How does a small antibody domain grip a surface where acidic and basic side chains sit close together, among exposed aromatic rings and stretches of β-strand? A charge that suits one neighbor may repel the next, and a buried polar group needs a partner to replace the water it loses. This is the problem posed by a site on a bacterial NUDIX hydrolase.

The target sequence: MLREISAGAVVVRKAPNGWEMAVIEPQREAHDSGKAAQSDKKRQKQVLALPKGLVDPGEKPEETALREVREETGISGVKLAKLTDIKYMYVRTWGDNQRVFKIVSFYLLRYESGEIDEIAQDMRIEVTRALWIPLGGAERKLAYRGERDVVRLAQKYLESHPQEAH

The starting nanobody (VHH): QVQLQESGGGLVQAGGSLRLSCAASGFIRIFNFIGWYRQAPGKEREFVAAILFGGITYYADSVKGRFTISRDNAKNTVYLQMNSLKPEDTAVYYCAALLHRNGVTRDYWGQGTQVTVSS

Predicted complex (target, then binder):
Amino acid sequence: MLREISAGAVVVRKAPNGWEMAVIEPQREAHDSGKAAQSDKKRQKQVLALPKGLVDPGEKPEETALREVREETGISGVKLAKLTDIKYMYVRTWGDNQRVFKIVSFYLLRYESGEIDEIAQDMRIEVTRALWIPLGGAERKLAYRGERDVVRLAQKYLESHPQEAH
Amino acid sequence: QVQLQESGGGLVQAGGSLRLSCAASGFIRIFNFIGWYRQAPGKEREFVAAILFGGITYYADSVKGRFTISRDNAKNTVYLQMNSLKPEDTAVYYCAALLHRNGVTRDYWGQGTQVTVSS
Repeated sequence: MLREISAGAVVVRKAPNGWEMAVIEPQREAHDSGKAAQSDKKRQKQVLALPKGLVDPGEKPEETALREVREETGISGVKLAKLTDIKYMYVRTWGDNQRVFKIVSFYLLRYESGEIDEIAQDMRIEVTRALWIPLGGAERKLAYRGERDVVRLAQKYLESHPQEAH
Repeated sequence: QVQLQESGGGLVQAGGSLRLSCAASGFIRIFNFIGWYRQAPGKEREFVAAILFGGITYYADSVKGRFTISRDNAKNTVYLQMNSLKPEDTAVYYCAALLHRNGVTRDYWGQGTQVTVSS
């Protein structure tokens, strides 16, 4: 059974009206499972997700999270904590038909620098844009249940670490 | 949108070599799996070779020892070195890539490049 490791992050910053978090809007046509369907209905709904990607050879998952945030959102952050691992199984349906055990490690990062959505044109094939949204209630705006759970962990972390608000 | 562009096909005599290239319009490291399929006239498309994100390679039995797949992440390009070519290798060769994200799998295909191996 093959293992596949990705890492991603909730990136937060303190704004005048409270915490904000960075999200990406994936390319609208990259949303489908398997036999990719063209659906006009999905173009009317904003799909938001956390930045994440595959862990490169020789890279630690936390390094990947920092790199993927930079690549997909244009911003840089510093690690505050590891939040959780999301684990699941899938089958590659072409090539080798192997069962894959997928792990996605998520980290909480504090915004440090960079302008959101200043990303390379090569990345636009996967990311329509990146943006800040209010952290409060942000989990309801994310398309994927596992990522909603990750955001809830980030909210709890910040509530229990009020010193980070400074 | 991801675009894959094959190049390097052509006519070659049996026993010869060709090197195919597949250039991606974006970062190839986002793909879990990228590689090559081929289709001869009147036959179904068949797997040839692939390279996983982590560098593990796979080959169809018919090409093992003769074909080598490799990649250059800086150039967003995957290569297929084809040695000891046989007339049976004649086909349109397609670059293909698989992206798996959030439980959803998408595949991308190039338009193909013709390889013809003469006797």

All structures here are modeled, so every effect on binding is a prediction rather than a measurement. Residues are numbered sequentially along each chain, without an antibody numbering scheme. Mutations are always in the binder, and each variant is built on and compared with the working design, the best one so far.

Q: What happens with G26K+N102Y, in CDR1 and CDR3?

A: Predicted binding is reduced, and the starting design stays. Binder Gly26 only grazes target Asp122 and Ile125, while binder Asn102 hydrogen-bonds to target Lys52 and rests against target Tyr144. The variant cannot be placed reliably, and neither mutation can be blamed alone.

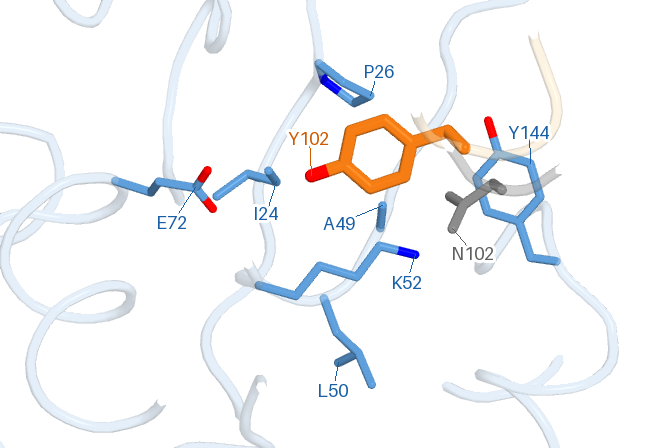
N102Y, with the old side chain gray, the new one orange and target residues, including Lys52 and Tyr144, blue. The close-ups each come from a single predicted structure, whose polar contacts are dashed; only those that persist from model to model count as bonds in the text.

Q: How does G54Y, which adds a ring to CDR2, fare?

A: Predicted binding is essentially unchanged, so glycine remains. It scarcely reaches target Pro57, whereas tyrosine lies against that proline and hydrogen-bonds to the backbone of target Ile5. Binder Arg106 meanwhile loses contact with target Ala30. New contacts need not bring a net gain.

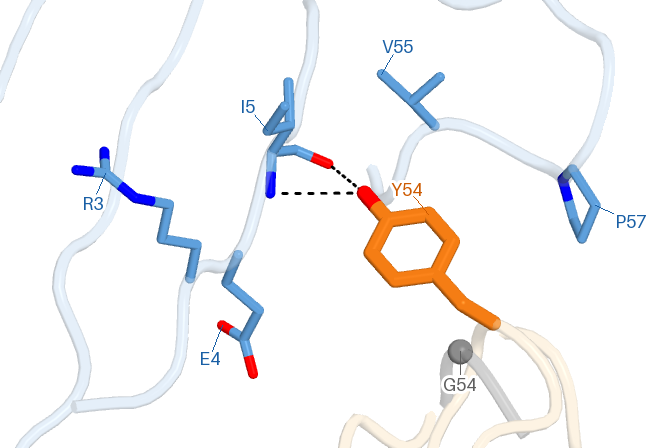
G54Y beside target Ile5 and Pro57.

Q: What does H100R do in CDR3?

A: This variant is expected to be a weaker binder and is dropped. Binder His100 hydrogen-bonds to target Tyr88 and leans on target Tyr90, both strand residues. Arginine yields no trustworthy model, but a long, charged chain may be a poor substitute for a compact polar ring.

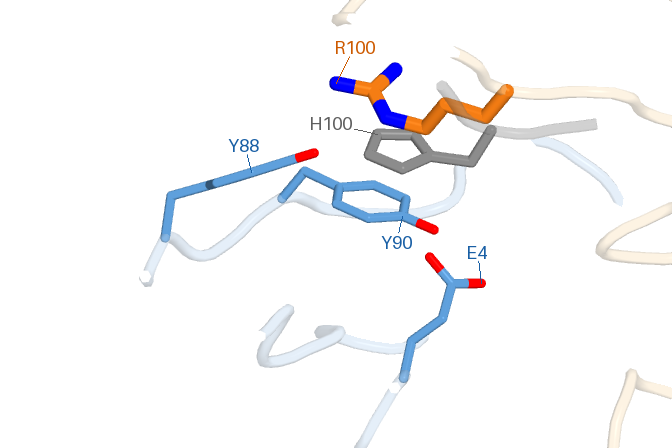
H100R near target Glu4, Tyr88 and Tyr90.

Q: What about two tyrosines in CDR3, H100Y+N102Y?

A: The pair is disfavored by the calculation. It replaces the hydrogen-bond partners of target Tyr88 and Lys52 at once. The larger rings may not fit, though without a dependable structure that remains a guess.

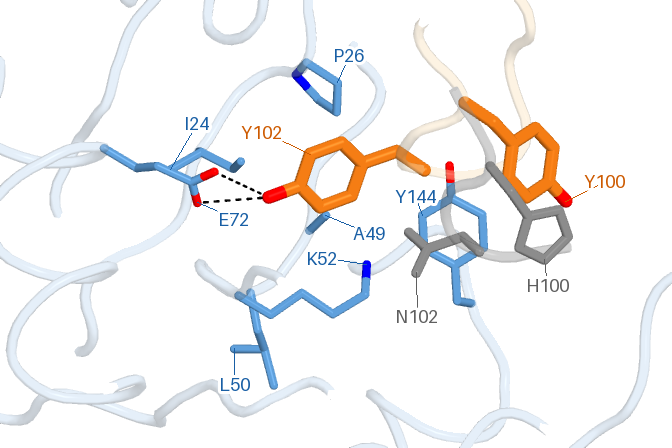
H100Y+N102Y, with target Lys52, Glu72 and Tyr144.

Q: And N32S+H100M, spanning CDR1 and CDR3?

A: The variant is predicted to bind more weakly and is set aside. Binder Asn32 touches and hydrogen-bonds to target Glu4. Serine may be too short for that, and methionine cannot reproduce histidine's bond to target Tyr88. The variant's placement is uncertain, and the two effects cannot be separated.

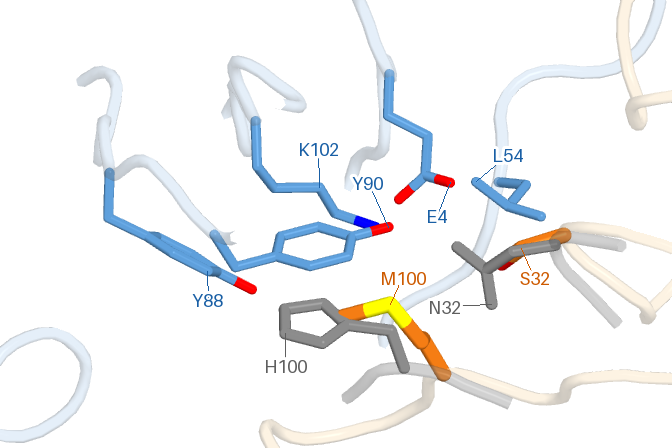
N32S+H100M near target Glu4, Tyr88 and Tyr90.

Q: What follows from Y58K in CDR2?

A: Predicted binding is greatly improved, and this becomes the working design. Tyrosine merely rests against target Asp96, while lysine forms a salt bridge with it, which apparently outweighs the like charge of target Arg92 nearby. Other shifts may contribute: binder Phe27 gains contact with target Ala120 and a backbone-to-backbone hydrogen bond with target Asp122, and binder Phe53 reaches target Leu2.

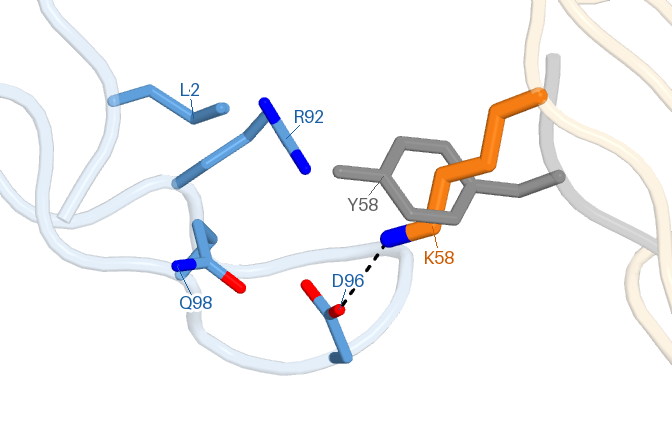
Y58K among target Arg92, Asp96 and Gln98.

Q: How does the design respond to T105Q in CDR3?

A: The mutation is predicted to be harmful, so threonine stays. Threonine only brushes target Tyr90, and glutamine skims the target from Val91 to Trp94. The cost may be indirect: despite a new salt bridge from binder Arg106 to target Glu126, binder His100 loses its bond to target Tyr88, and packing against target Glu4 and Lys52 loosens.

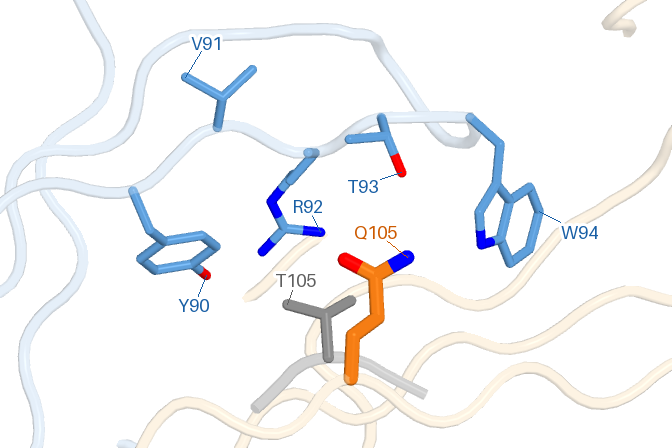
T105Q alongside target Tyr90 through Trp94.

Q: What is the effect of R101Y, also in CDR3?

A: The variant is expected to be a much weaker binder and is discarded. Binder Arg101 forms salt bridges with target Glu72 and Glu126, hydrogen-bonds to the backbone of target Leu50, and lies against target Lys52 despite their like charges. Tyrosine gives no reliable complex, plausibly because a neutral ring cannot sustain this network.

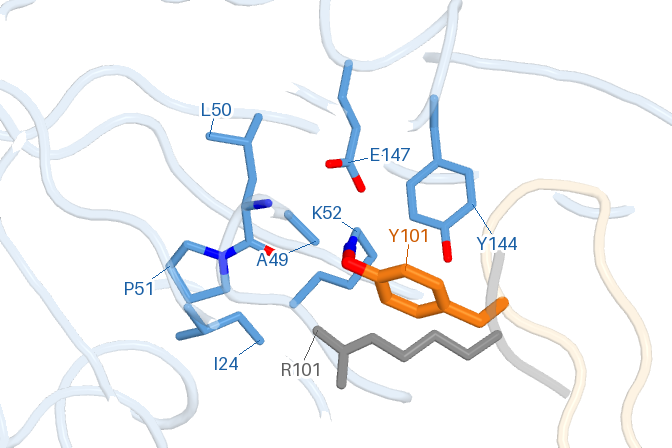
R101Y near target Leu50, Lys52 and Tyr144.

Q: What does adding a hydroxyl in CDR2, with F53Y, do?

A: This variant is predicted to bind more tightly, and F53Y joins Y58K in the working design. Both rings lie on target Arg3, Glu4 and Leu54. Tyrosine trades contact with target Leu2 for target Ile5 and hydrogen-bonds to its backbone. Satisfying a polar group on that strand is the likely benefit.

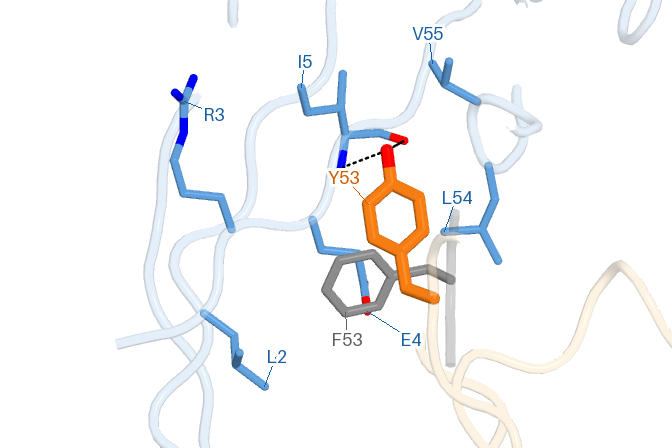
F53Y against target Arg3, Glu4, Ile5 and Leu54.

Q: How does N102V in CDR3 compare?

A: Predicted binding is reduced, and asparagine is retained. In the working design, binder Asn102 hydrogen-bonds to both Lys52 and Glu147 of the target. Valine contacts target Lys52, Tyr88 and Tyr144 but makes neither bond, suggesting that nonpolar contact does not repay their loss.

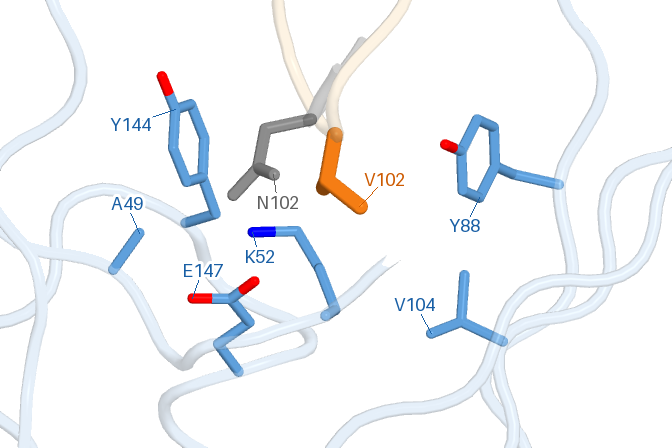
N102V among target Lys52, Tyr88, Tyr144 and Glu147.

Q: What about A97F, near the base of CDR3?

A: It is predicted to be harmless, but offers no clear gain and is not kept. Alanine and phenylalanine alike make only glancing contact with target Trp94, so the extra bulk seems to find little to grip.

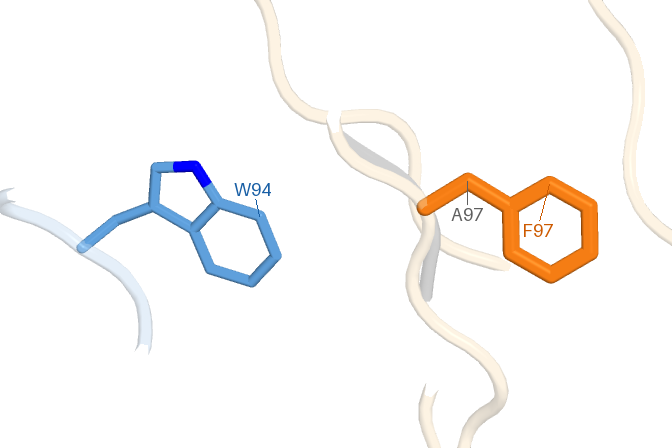
A97F beside target Trp94.

Q: What happens when F27H exchanges one ring for another in CDR1?

A: The calculation disfavors it, so phenylalanine stays. Binder Phe27 sits against target Ala120, Asp122 and Met123. Histidine hydrogen-bonds to that aspartate but loses the backbone-to-backbone bond and the alanine contact. Binder Ile30 and Asn76 also let go of target Ile125 and Asp122, respectively, so the larger, less polar ring may seat this region better.

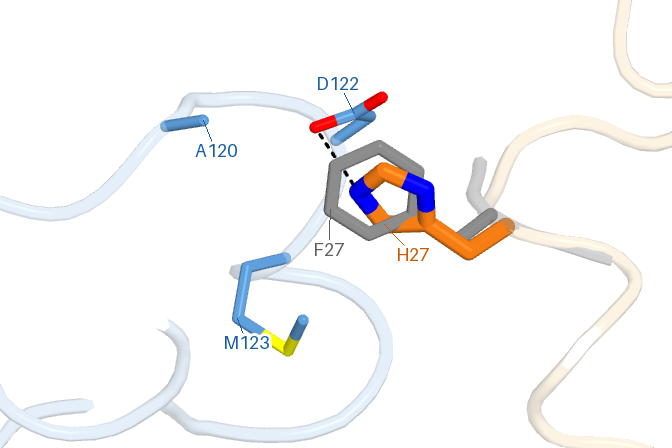
F27H near target Ala120, Asp122 and Met123.

Q: How does Y53F+N102Y, in CDR2 and CDR3, turn out?

A: It is predicted to bind far more weakly and is rejected. Phenylalanine gives up the bond to the backbone of target Ile5. Binder Tyr102 contacts target Pro26, Ala49, Lys52 and Tyr144 but lacks asparagine's hydrogen bonds, and CDR1 loses contacts too. Undoing F53Y probably explains some of the drop, but N102Y is not tested alone.

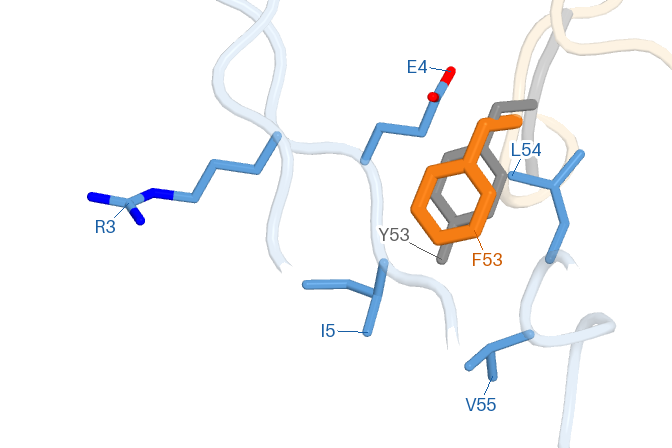
Y53F against target Arg3, Glu4, Ile5 and Leu54.

Q: What does H100L do in CDR3?

A: Predicted binding is sharply reduced, and histidine remains. Its ring now lies against target Tyr88 and Tyr90 while hydrogen-bonding to the former. Leucine produces no credible arrangement. Together with H100R, this suggests that the position needs both a compact, flat shape and a well-placed polar atom.

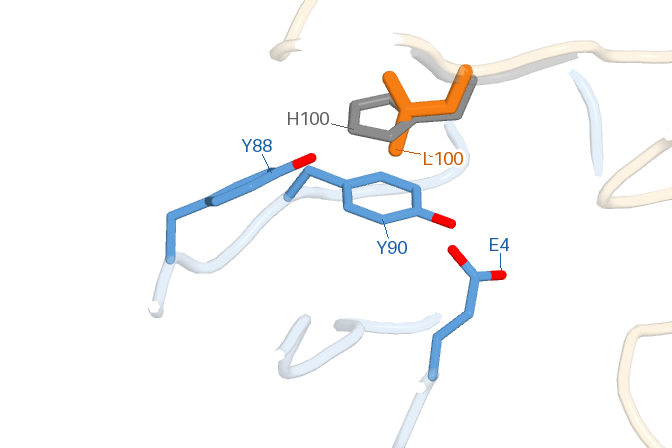
H100L near target Glu4, Tyr88 and Tyr90.

Q: And N102Q, which lengthens a CDR3 amide by one carbon?

A: The variant is expected to be a weaker binder and is not adopted. Glutamine keeps the hydrogen bond to target Glu147 but loses the one to target Lys52, and neighboring binder Arg101 loses its bond to the backbone of target Leu50. Reach appears to matter as well as chemistry.

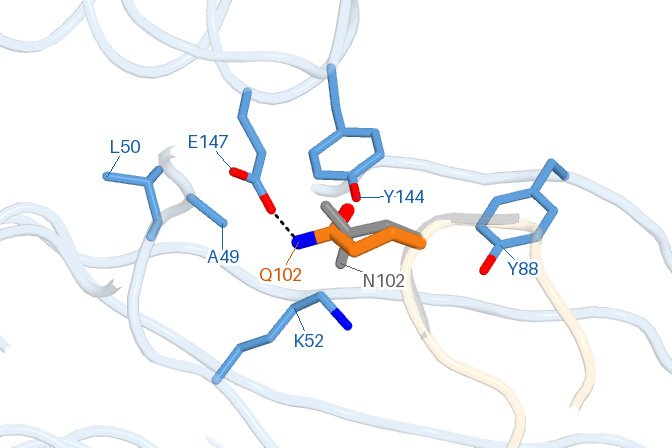
N102Q among target Lys52, Tyr144 and Glu147.

Q: What comes of I30R+F33H, both in CDR1?

A: The pair is favored by the calculation and enters the working design. Where isoleucine touches target Ile125, binder Arg30 forms salt bridges with target Glu68, Glu71, Glu72 and Glu126, although target Arg67 is close. Binder residue 33 trades contact with target Trp94 for packing and a hydrogen bond with target Arg92. Binder Phe27 loses its backbone bond to target Asp122. Matching the acidic cluster is an appealing explanation, but neither mutation can be credited separately.

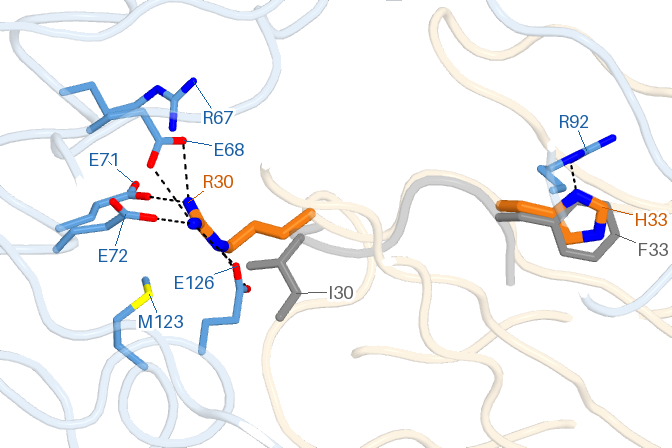
I30R+F33H with target Glu68, Glu71, Glu72, Arg92 and Glu126.

The best design overall carries I30R+F33H+F53Y+Y58K. Its interface is modeled with confidence, and it is expected to be a much stronger binder than the start.

Its sequence: QVQLQESGGGLVQAGGSLRLSCAASGFIRRFNHIGWYRQAPGKEREFVAAILYGGITKYADSVKGRFTISRDNAKNTVYLQMNSLKPEDTAVYYCAALLHRNGVTRDYWGQGTQVTVSS

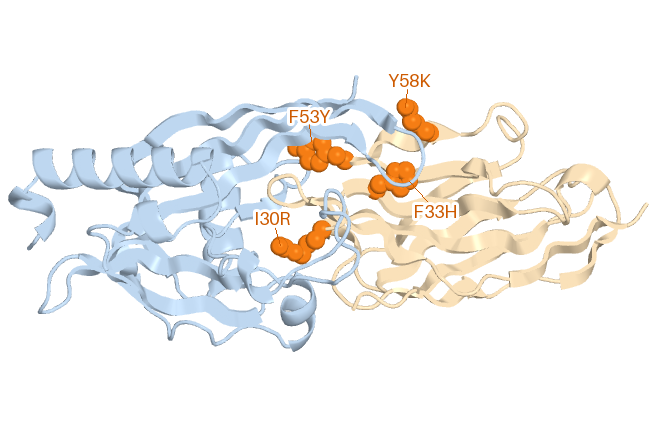
The whole final complex, with the target pale blue, the binder pale orange and side chains that differ from the start as orange spheres.

What, then, does this target want from a binder? The predictions favor positive side chains facing its acidic groups, even with basic residues nearby: binder Arg101 at target Glu72, and binder Arg30, tested only together with His33, at the target's helical glutamates. They also favor lysine at binder position 58, although in the final model it hydrogen-bonds to target Gln98 instead of pairing with target Asp96.

Elsewhere they favor closely fitted rings and hydrogen bonds: binder Tyr53 at the backbone of target Ile5, binder His100 against target Tyr88 and Tyr90, binder Asn102 between target Lys52 and Glu147, and binder Phe27 on target Asp122 and Met123. Extra bulk at binder positions 54 and 97 brings no predicted gain. The changes to avoid in the binder, by these calculations, are histidine at 27, glutamine at 105 and, above all, replacements within His100, Arg101 and Asn102, where every variant tried is predicted to bind more weakly.